Side-chain swaps in a minibinder against sigma-70 region 4

The starting design is a 90-residue minibinder that lays its second and third helices against region 4 of sigma-70 from Bacillota. No experiment stands behind this account: the structures and binding effects are all computed.

Target sequence: MTGEERKAKVHWLMRYRIAENRIERMKAEQERWRQRATSITQRPTYFQYRGKSDQEKMTKEERRRNAMAPVIIRGGRGLSMEDIVAEIEALDHDIQDMVDRALQLRRDIGQAIKALADDREQLVLYYKYCDGLYLEEICVKMGYSYQHLCRIHNRALISLKMSNDE

Starting design: DRFREIAEEIKRLLEEFEDVDDEDSWRELMRELPRLLEKMASDPDFDDEMTFQLLFFADELEYPDDLSSFPDILKDILKFFEDLAKEFDR

Predicted complex (target, then binder):
């Protein structure tokens, strides 16, 4: 097995963990929007600003400066609570879609793992790529040396057949 | 800042690797780096491609072909974090 073939198989197995990390990034973005909502509800109304949909060219520094400056009320044309709530709800939808995608990826990866003939190879790949355990943790759980676990992992990658329906 | 600190730690590991000639000593020395890389892969500042690169570096360290590959892996990791430090320390 070439280094490129090995990297491709590892990349395919990592799809679930990559999707989980994307979900965490989307949740962090959503939390930043929730903090904006808290800031607006704690300010006098004359410190509000126009919504982001009108101002794609604003930099982070311009947004920070506008948040700290007195704001002339512009009849709801600035960044409003309604705009913030809409973004939070859109992110909820996108997060749920990505959660559903990640669960499907985990199932697809699990099916490929179950197709391996060797139960030890199945368990090593499942612990590493589905449960996200470190090599040391897997060694403890299975009672193996590092060298033995590495041999099983390498045999599992050689035997693994990636799904074509992706 | 934090990426520069990681790059400095990787430089120390490269220097120590030159003095280590057996796998057990090397694994003891390298116990923390794969865990650090996998923990960093959850950082919201990274996209999917950077996430995979960090996870793949951790995999290369945990499942090496042989001890002779470690210096090249560590040099690639060092370059990765040095490049990040330039991007985020401005």
């Amino acid at each position: 097995m070439t280094g490129e073939e090995r990297k491709a198989k590892v990349h395919w197995l990592m799809r679930y963990r990559i999707a989980e990390n994307r979900i965490e990034r989307m949740k962090a973005e959503q939390e930043r929007w929730r903090q904006r909502a808290t800031s607006i509800t704690q300010r006098p109304t004359y410190f509000q600003y126009r919504g982001k949909s009108d101002q794609e060219k604003m930099t982070k520094e311009e947004r920070r400066r506008n948040a700290m400056a007195p704001v002339i009320i512009r009849g709801g044309r600035g960044l409003s609570m309604e705009d913030i709530v809409a973004e939070i709800e859109a992110l909820d939808h996108d997060i749920q879609d990505m959660v559903d995608r990640a669960l499907q990826l985990r199932r697809d990866i699990g099916q490929a793992i179950k197709a391996l003939a060797d139960d030890r190879e199945q368990l090593v790949l499942y612990y590493k790529y589905c449960d996200g355990l470190y090599l040391e943790e897997i060694c403890v759980k299975m009672g193996y040396s590092y060298q033995h676990l590495c041999r099983i992992h390498n045999r599992a990658l050689i035997s693994l057949k990636m799904s074509n329906d992706e | 800042d934090r990426f520069r600190e990681i790059a400095e730690e990787i430089k120390r590991l490269l220097e120590e690797f030159e003095d280590v000639d057996d796998e057990d000593s090397w694994r003891e020395l390298m116990r923390e780096l794969p865990r650090l890389l996998e923990k960093m892969a959850s950082d919201p500042d990274f996209d999917d491609e950077m996430t995979f690169q960090l996870l793949f570096f951790a995999d290369e360290l945990e499942y090496p072909d042989d001890l002779s590959s470690f210096p090249d892996i560590l040099k690639d990791i060092l370059k990765f974090f040095e490049d990040l430090a330039k991007e985020f320390d401005r």

On binder helix 2, R31 and R35 form salt bridges with target E136, and E38 with target R17. On helix 3, D48 pairs with target R22 and R25, while F52, L55 and F56 cover the target helix running from K7 to I18. Binder D59 and E62 meet target K128, and Y63 follows in a loop. Each variant is compared with the parent sequence, the best design up to that point.

Variant 1. Swap in E to Q at position 23 and the binder is predicted to bind much like the parent sequence. On helix 2, E23 only grazes target Q147, and the neutral glutamine finds no lasting partner, so the charge seems dispensable.

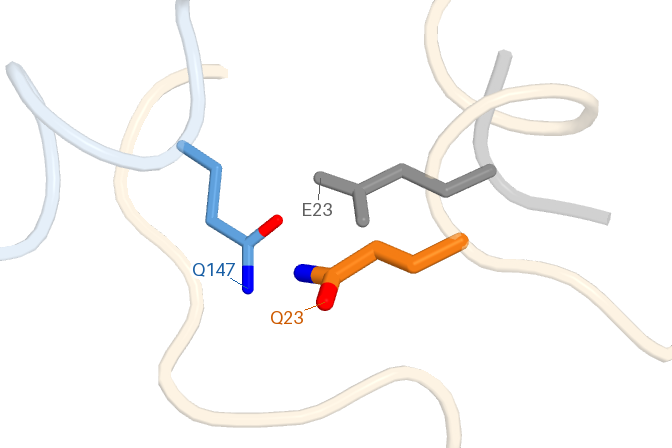
E to Q at binder position 23 near target Q147, with the old side chain gray, the new one orange and target residues blue. Only one of the repeated predictions is pictured each time, with dashes for its possible hydrogen bonds; the description keeps to bonds found in a majority of the models.

Variant 2. With D to Y at position 47, predicted affinity falls far below the parent's. This loop aspartate only brushes target R25, yet the tyrosine variant cannot be placed reliably. So light a contact does not explain the loss; the loop's shape or charge may matter.

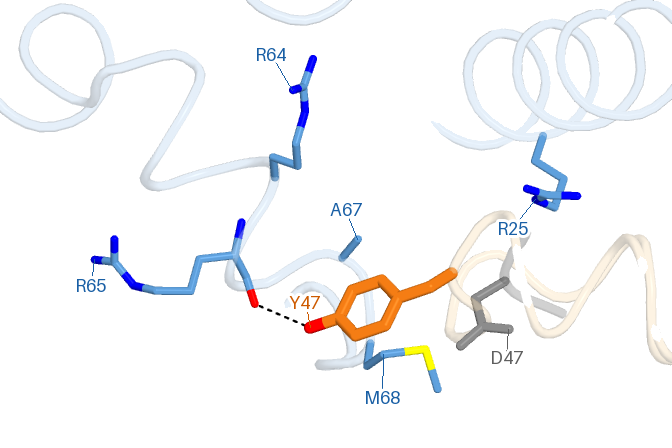
D to Y at position 47, with target R25, R64, R65, A67 and M68.

Variant 3. The modelled grip of the variant with D to K at position 59 loosens sharply. On helix 3, D59 forms salt bridges with target R6 and K128. Lysine puts a positive charge beside both, and repulsion may be why no dependable binding pose emerges.

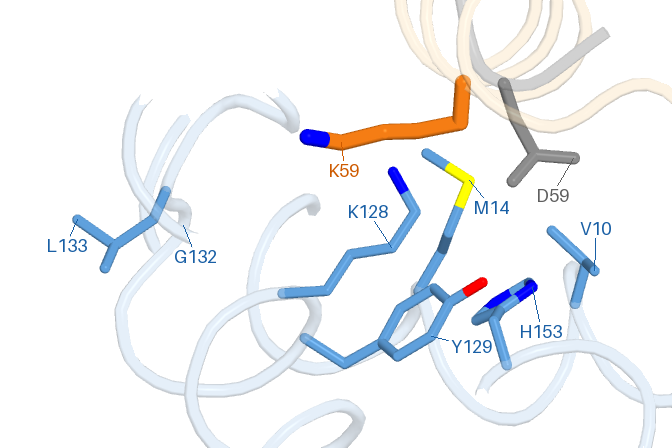
D to K at position 59, with target residues including V10, M14 and K128.

Variant 4. Introduced into the parent sequence, D to L at position 48 produces a large loss in predicted binding. D48 lies against target I18 and pairs with R22 and R25. Leucine could suit I18 but cannot balance the arginines, and the binder's placement becomes uncertain.

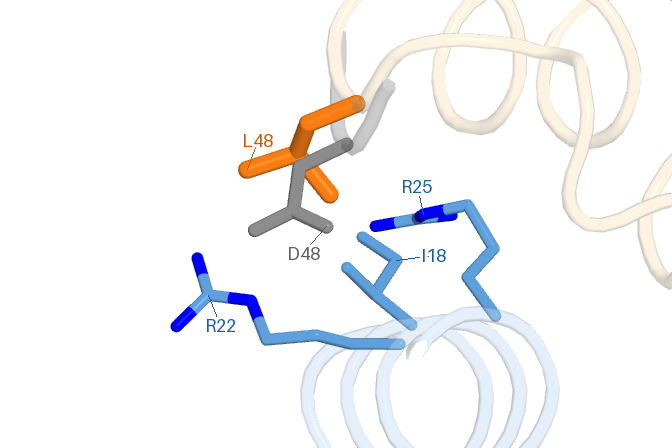
D to L at position 48, laid onto the parent's pose, with target I18, R22 and R25.

Variant 5. Between the parent sequence and the variant with P to A at position 44, the predictions favor neither. The loop proline skims target R25, and alanine settles against it more fully, to no apparent benefit. Binder S42 loses its hydrogen bond to target N21, as it does in variant 1, so that bond seems to count for little.

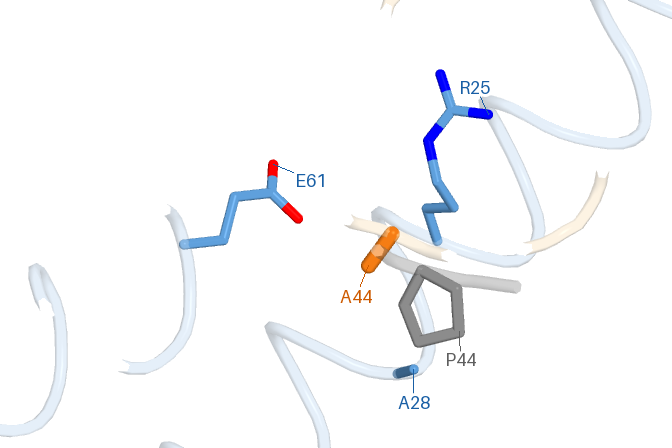
P to A at position 44, with target R25, A28 and E61.

Variant 6. Swap in E to K at position 38 and the binder ends up weaker in prediction. Lysine keeps this helix 2 position's contact with target Y134 but forfeits the salt bridge to target R17, probably an unwelcome charge reversal. Binder F46 also loses its backbone hydrogen bond to target R25, and a new bridge from binder E60 to target R6 does not compensate.

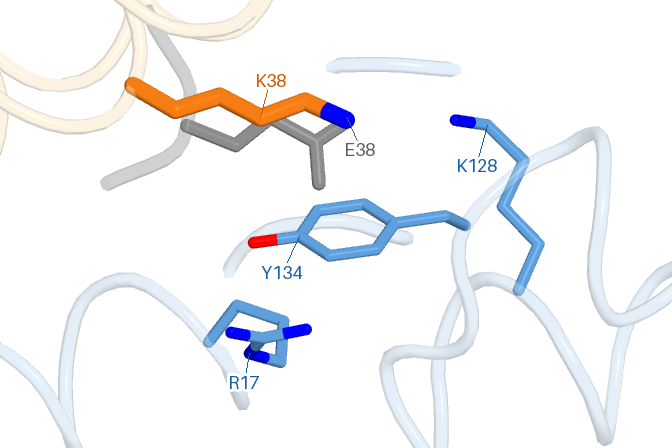
E to K at position 38, with target R17, K128 and Y134.

Variant 7. For E to T at position 62, computed affinity is diminished. Threonine stays against target L135 and adds a hydrogen bond to target Y146, but gives up the glutamate's salt bridge with target K128. The charge pair appears to be worth more here.

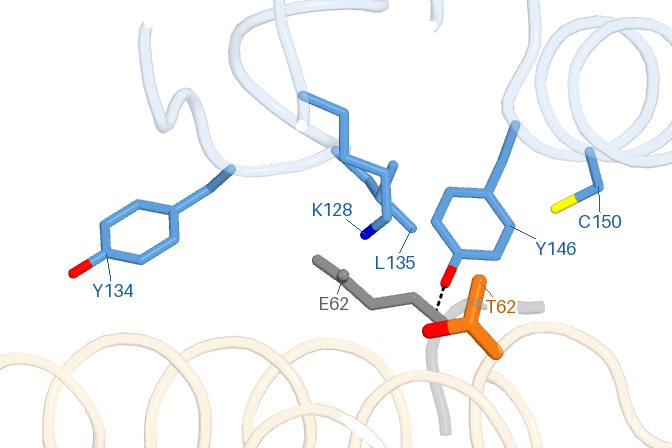
E to T at position 62, with target residues including K128, L135 and Y146.

Variant 8. With A to Y at position 41, the predicted grip loosens. The helix 2 alanine hardly reaches target N21, whereas the tyrosine rests against it and gains a backbone hydrogen bond. Binder T51 meanwhile loses its hydrogen bond to target R25, so the bulky ring may disturb its surroundings.

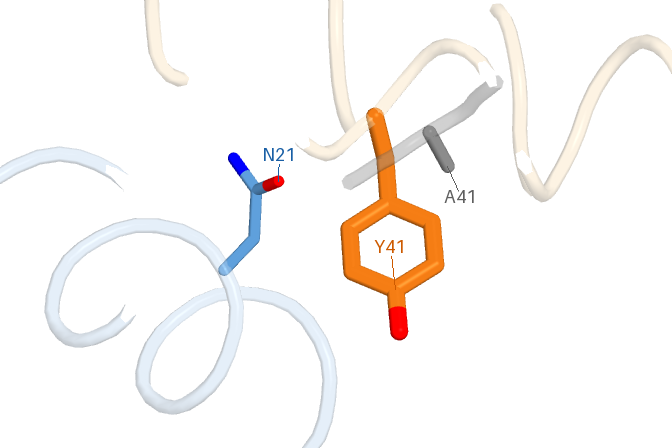
A to Y at position 41, beside target N21.

Variant 9. Introducing R to M at position 27 produces no net change in predicted binding. Both side chains lean from helix 2 onto target Y146, which suggests that this contact uses the arginine's hydrocarbon stem more than its charge.

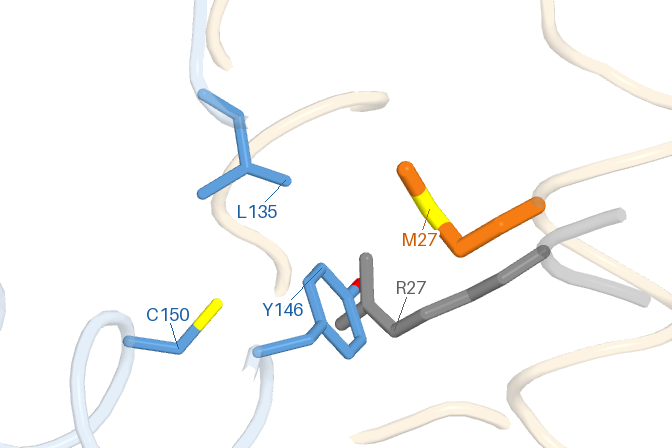
R to M at position 27, with target L135, Y146 and C150.

Variant 10. Of the parent sequence and the variant with D to R at position 48, the better predicted binder is the parent, by far. Arginine brings a like charge to target R22 and R25, and no trustworthy pose results. Together with the leucine variant, this points to a need for the aspartate's salt bridges.

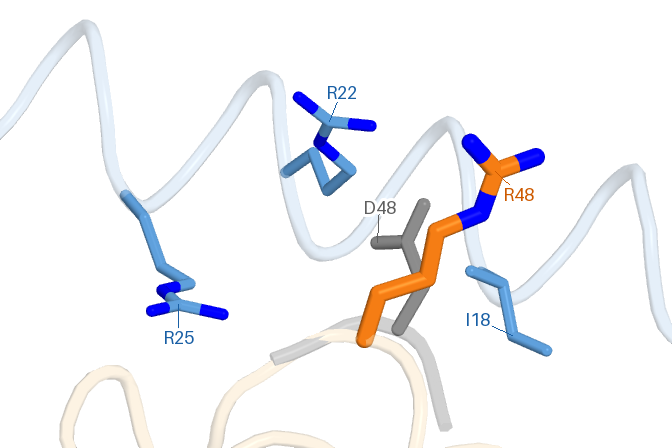
D to R at position 48, with target I18, R22 and R25.

Variant 11. Swap in F to A at position 56 and weaker binding is expected. The helix 3 phenylalanine covers target K7 and V10, while alanine only just reaches target M14. Binder F52 also slips off K7. The loss of buried nonpolar surface is the likely cost.

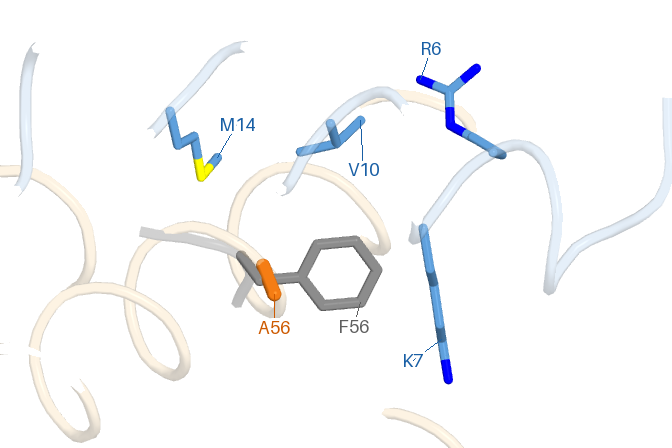
F to A at position 56, with target R6, K7, V10 and M14.

Variant 12. With R to F at position 27, predicted affinity is retained. The ring keeps the contact with target Y146 and extends to Q147, while contacts elsewhere are both gained and lost. As with methionine, a nonpolar side chain seems to serve about as well as arginine.

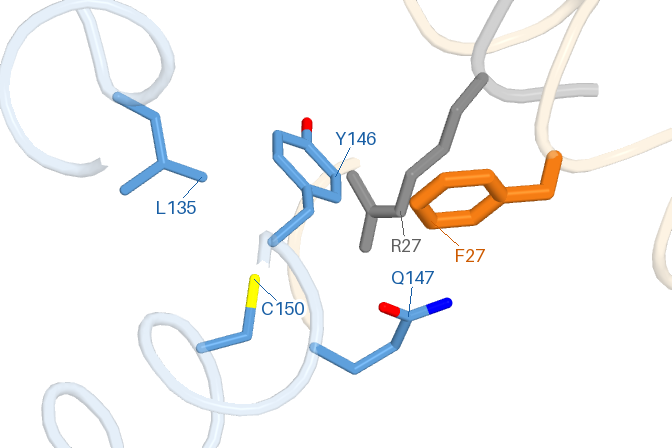
R to F at position 27, with target L135, Y146, Q147 and C150.

Variant 13. The computed grip of the variant with Y to S at position 63 slackens. The loop tyrosine nestles among target K128, L135, C150 and H153. Serine makes only glancing contact with target R6 and H153, and is presumably too small to fill the site.

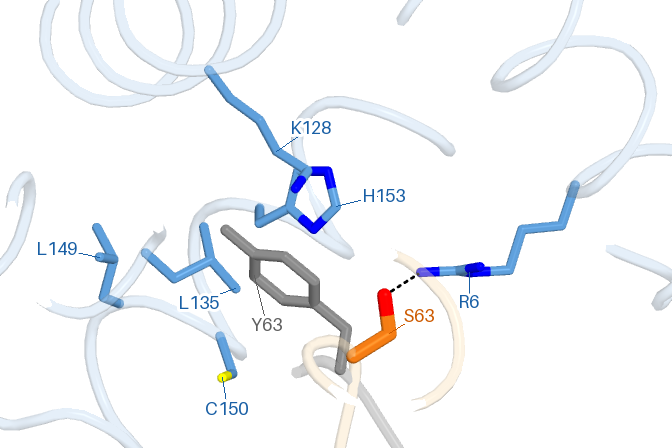
Y to S at position 63, with target residues including K128, L135, C150 and H153.

Variant 14. Introduced into the parent sequence, D to H at position 59 produces a gain in predicted binding. Histidine trades the salt bridges to target R6 and K128 for packing against target V10 and M14. Binder E60 picks up R6, although binder R31 and E62 lose their bridges. A mostly neutral ring may bury nonpolar surface while escaping the repulsion suspected for lysine. This variant becomes the parent sequence.

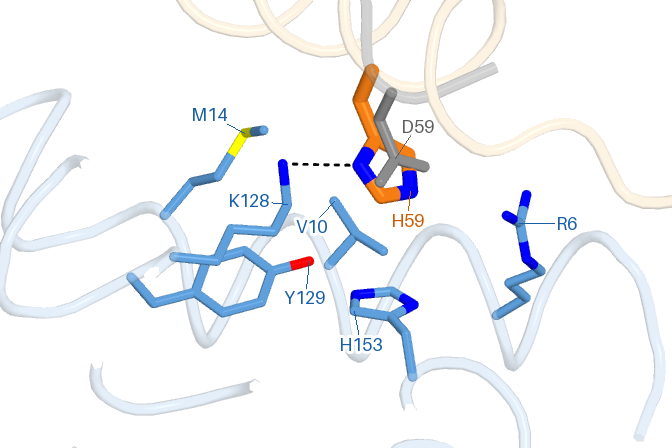
D to H at position 59, with target residues including R6, V10, M14 and K128.

Variant 15. Of the new parent sequence and the variant with F to H at position 56, the parent is predicted to bind better. Histidine keeps target K7 but loses V10, even as binder E62 regains its bridge to target K128. As with alanine, the loss suggests that V10 needs a large nonpolar partner here.

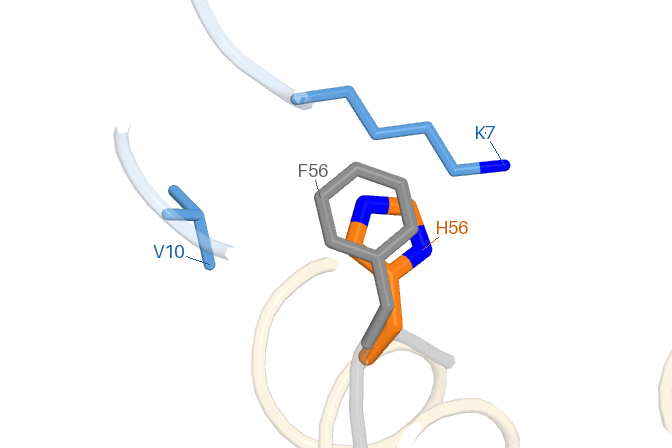
F to H at position 56, with target K7 and V10.

Variant 16. Swap in E to M at position 60 and the binder ends up far weaker in prediction, with no well-defined pose. Methionine cannot keep this helix 3 position's salt bridge to target R6. With D59 already replaced, E60 may be the acid that R6 depends on.

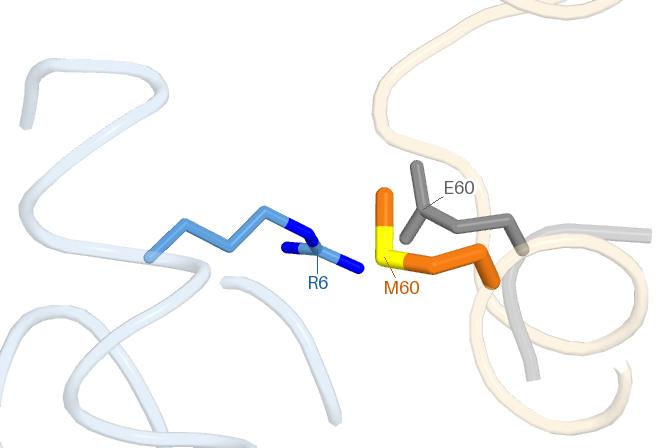
E to M at position 60, beside target R6.

Variant 17. For T to A at position 51, predicted affinity is improved. On helix 3, threonine touches target N21 and hydrogen-bonds to R25; alanine simply sits against R25. Binder R31 regains target E136, and binder E38 and A41 gain hydrogen bonds to target Y134 and N21, though E38 loses target R17. The smaller, helix-favoring residue may let the binder seat better. This variant becomes the parent sequence.

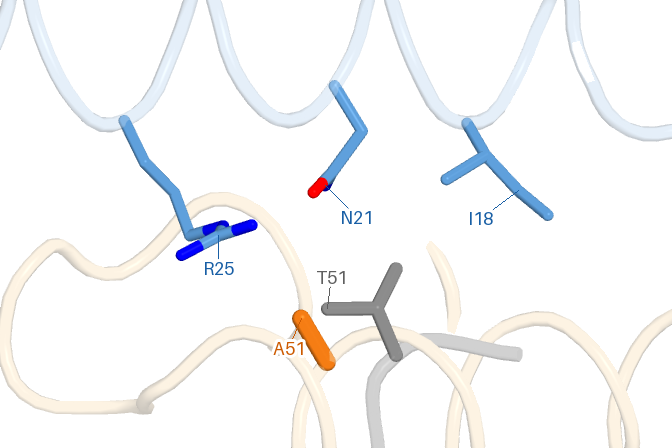
T to A at position 51, with target I18, N21 and R25.

Variant 18. With P to A at position 34, the modelled grip loosens. Neither residue holds a contact with the target, so the cause is unclear. Proline may shape helix 2 in a way that affects the whole fit, since binder F56 loses target V10.

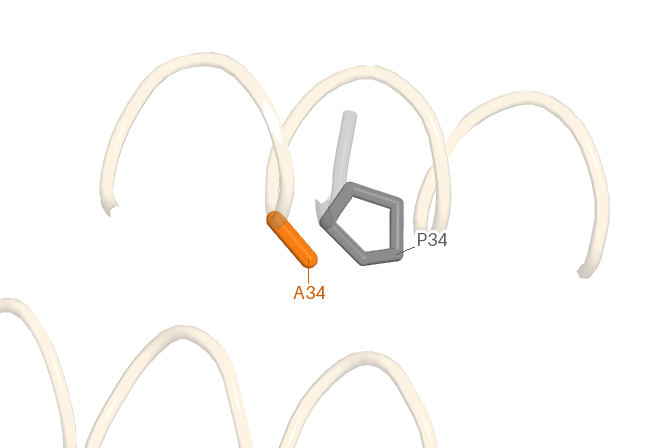
P to A at position 34, with no target residue close enough to draw.

The best design carries D to H at position 59 and T to A at position 51, and is predicted to bind far better than the start. In its confidently modelled complex, H59 also hydrogen-bonds to target Y129, and E62 again pairs with target K128.

Final design: DRFREIAEEIKRLLEEFEDVDDEDSWRELMRELPRLLEKMASDPDFDDEMAFQLLFFAHELEYPDDLSSFPDILKDILKFFEDLAKEFDR

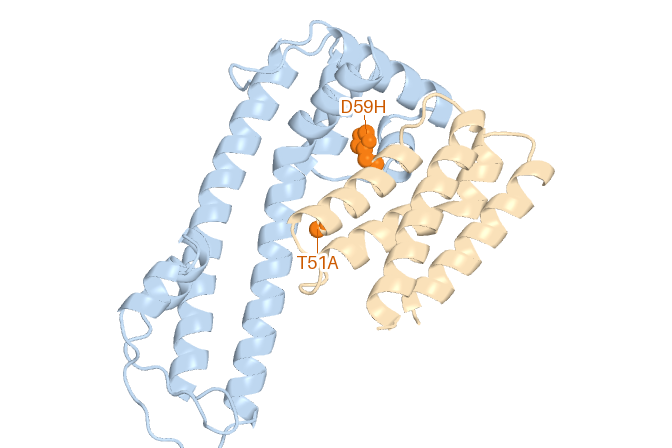
The whole final complex, with the target pale blue, the binder pale orange and the changed side chains as orange spheres.

Against this target, the predictions favor acids facing the basic residues: binder D48 at target R22 and R25, E62 at K128, and E60 at R6 once position 59 is histidine. They favor rings on the neighboring surfaces: binder F56 and H59 over target V10, and Y63 against target L135 and H153. Small alanines are preferred at binder positions 41 and 51, while the swaps tried at 23, 27 and 44 make little difference. The predictions argue against positive charge at binder positions 38, 48 and 59, and against small side chains at 56 and 63. Binder D47 and P34 are also best kept, although their contacts do not show why.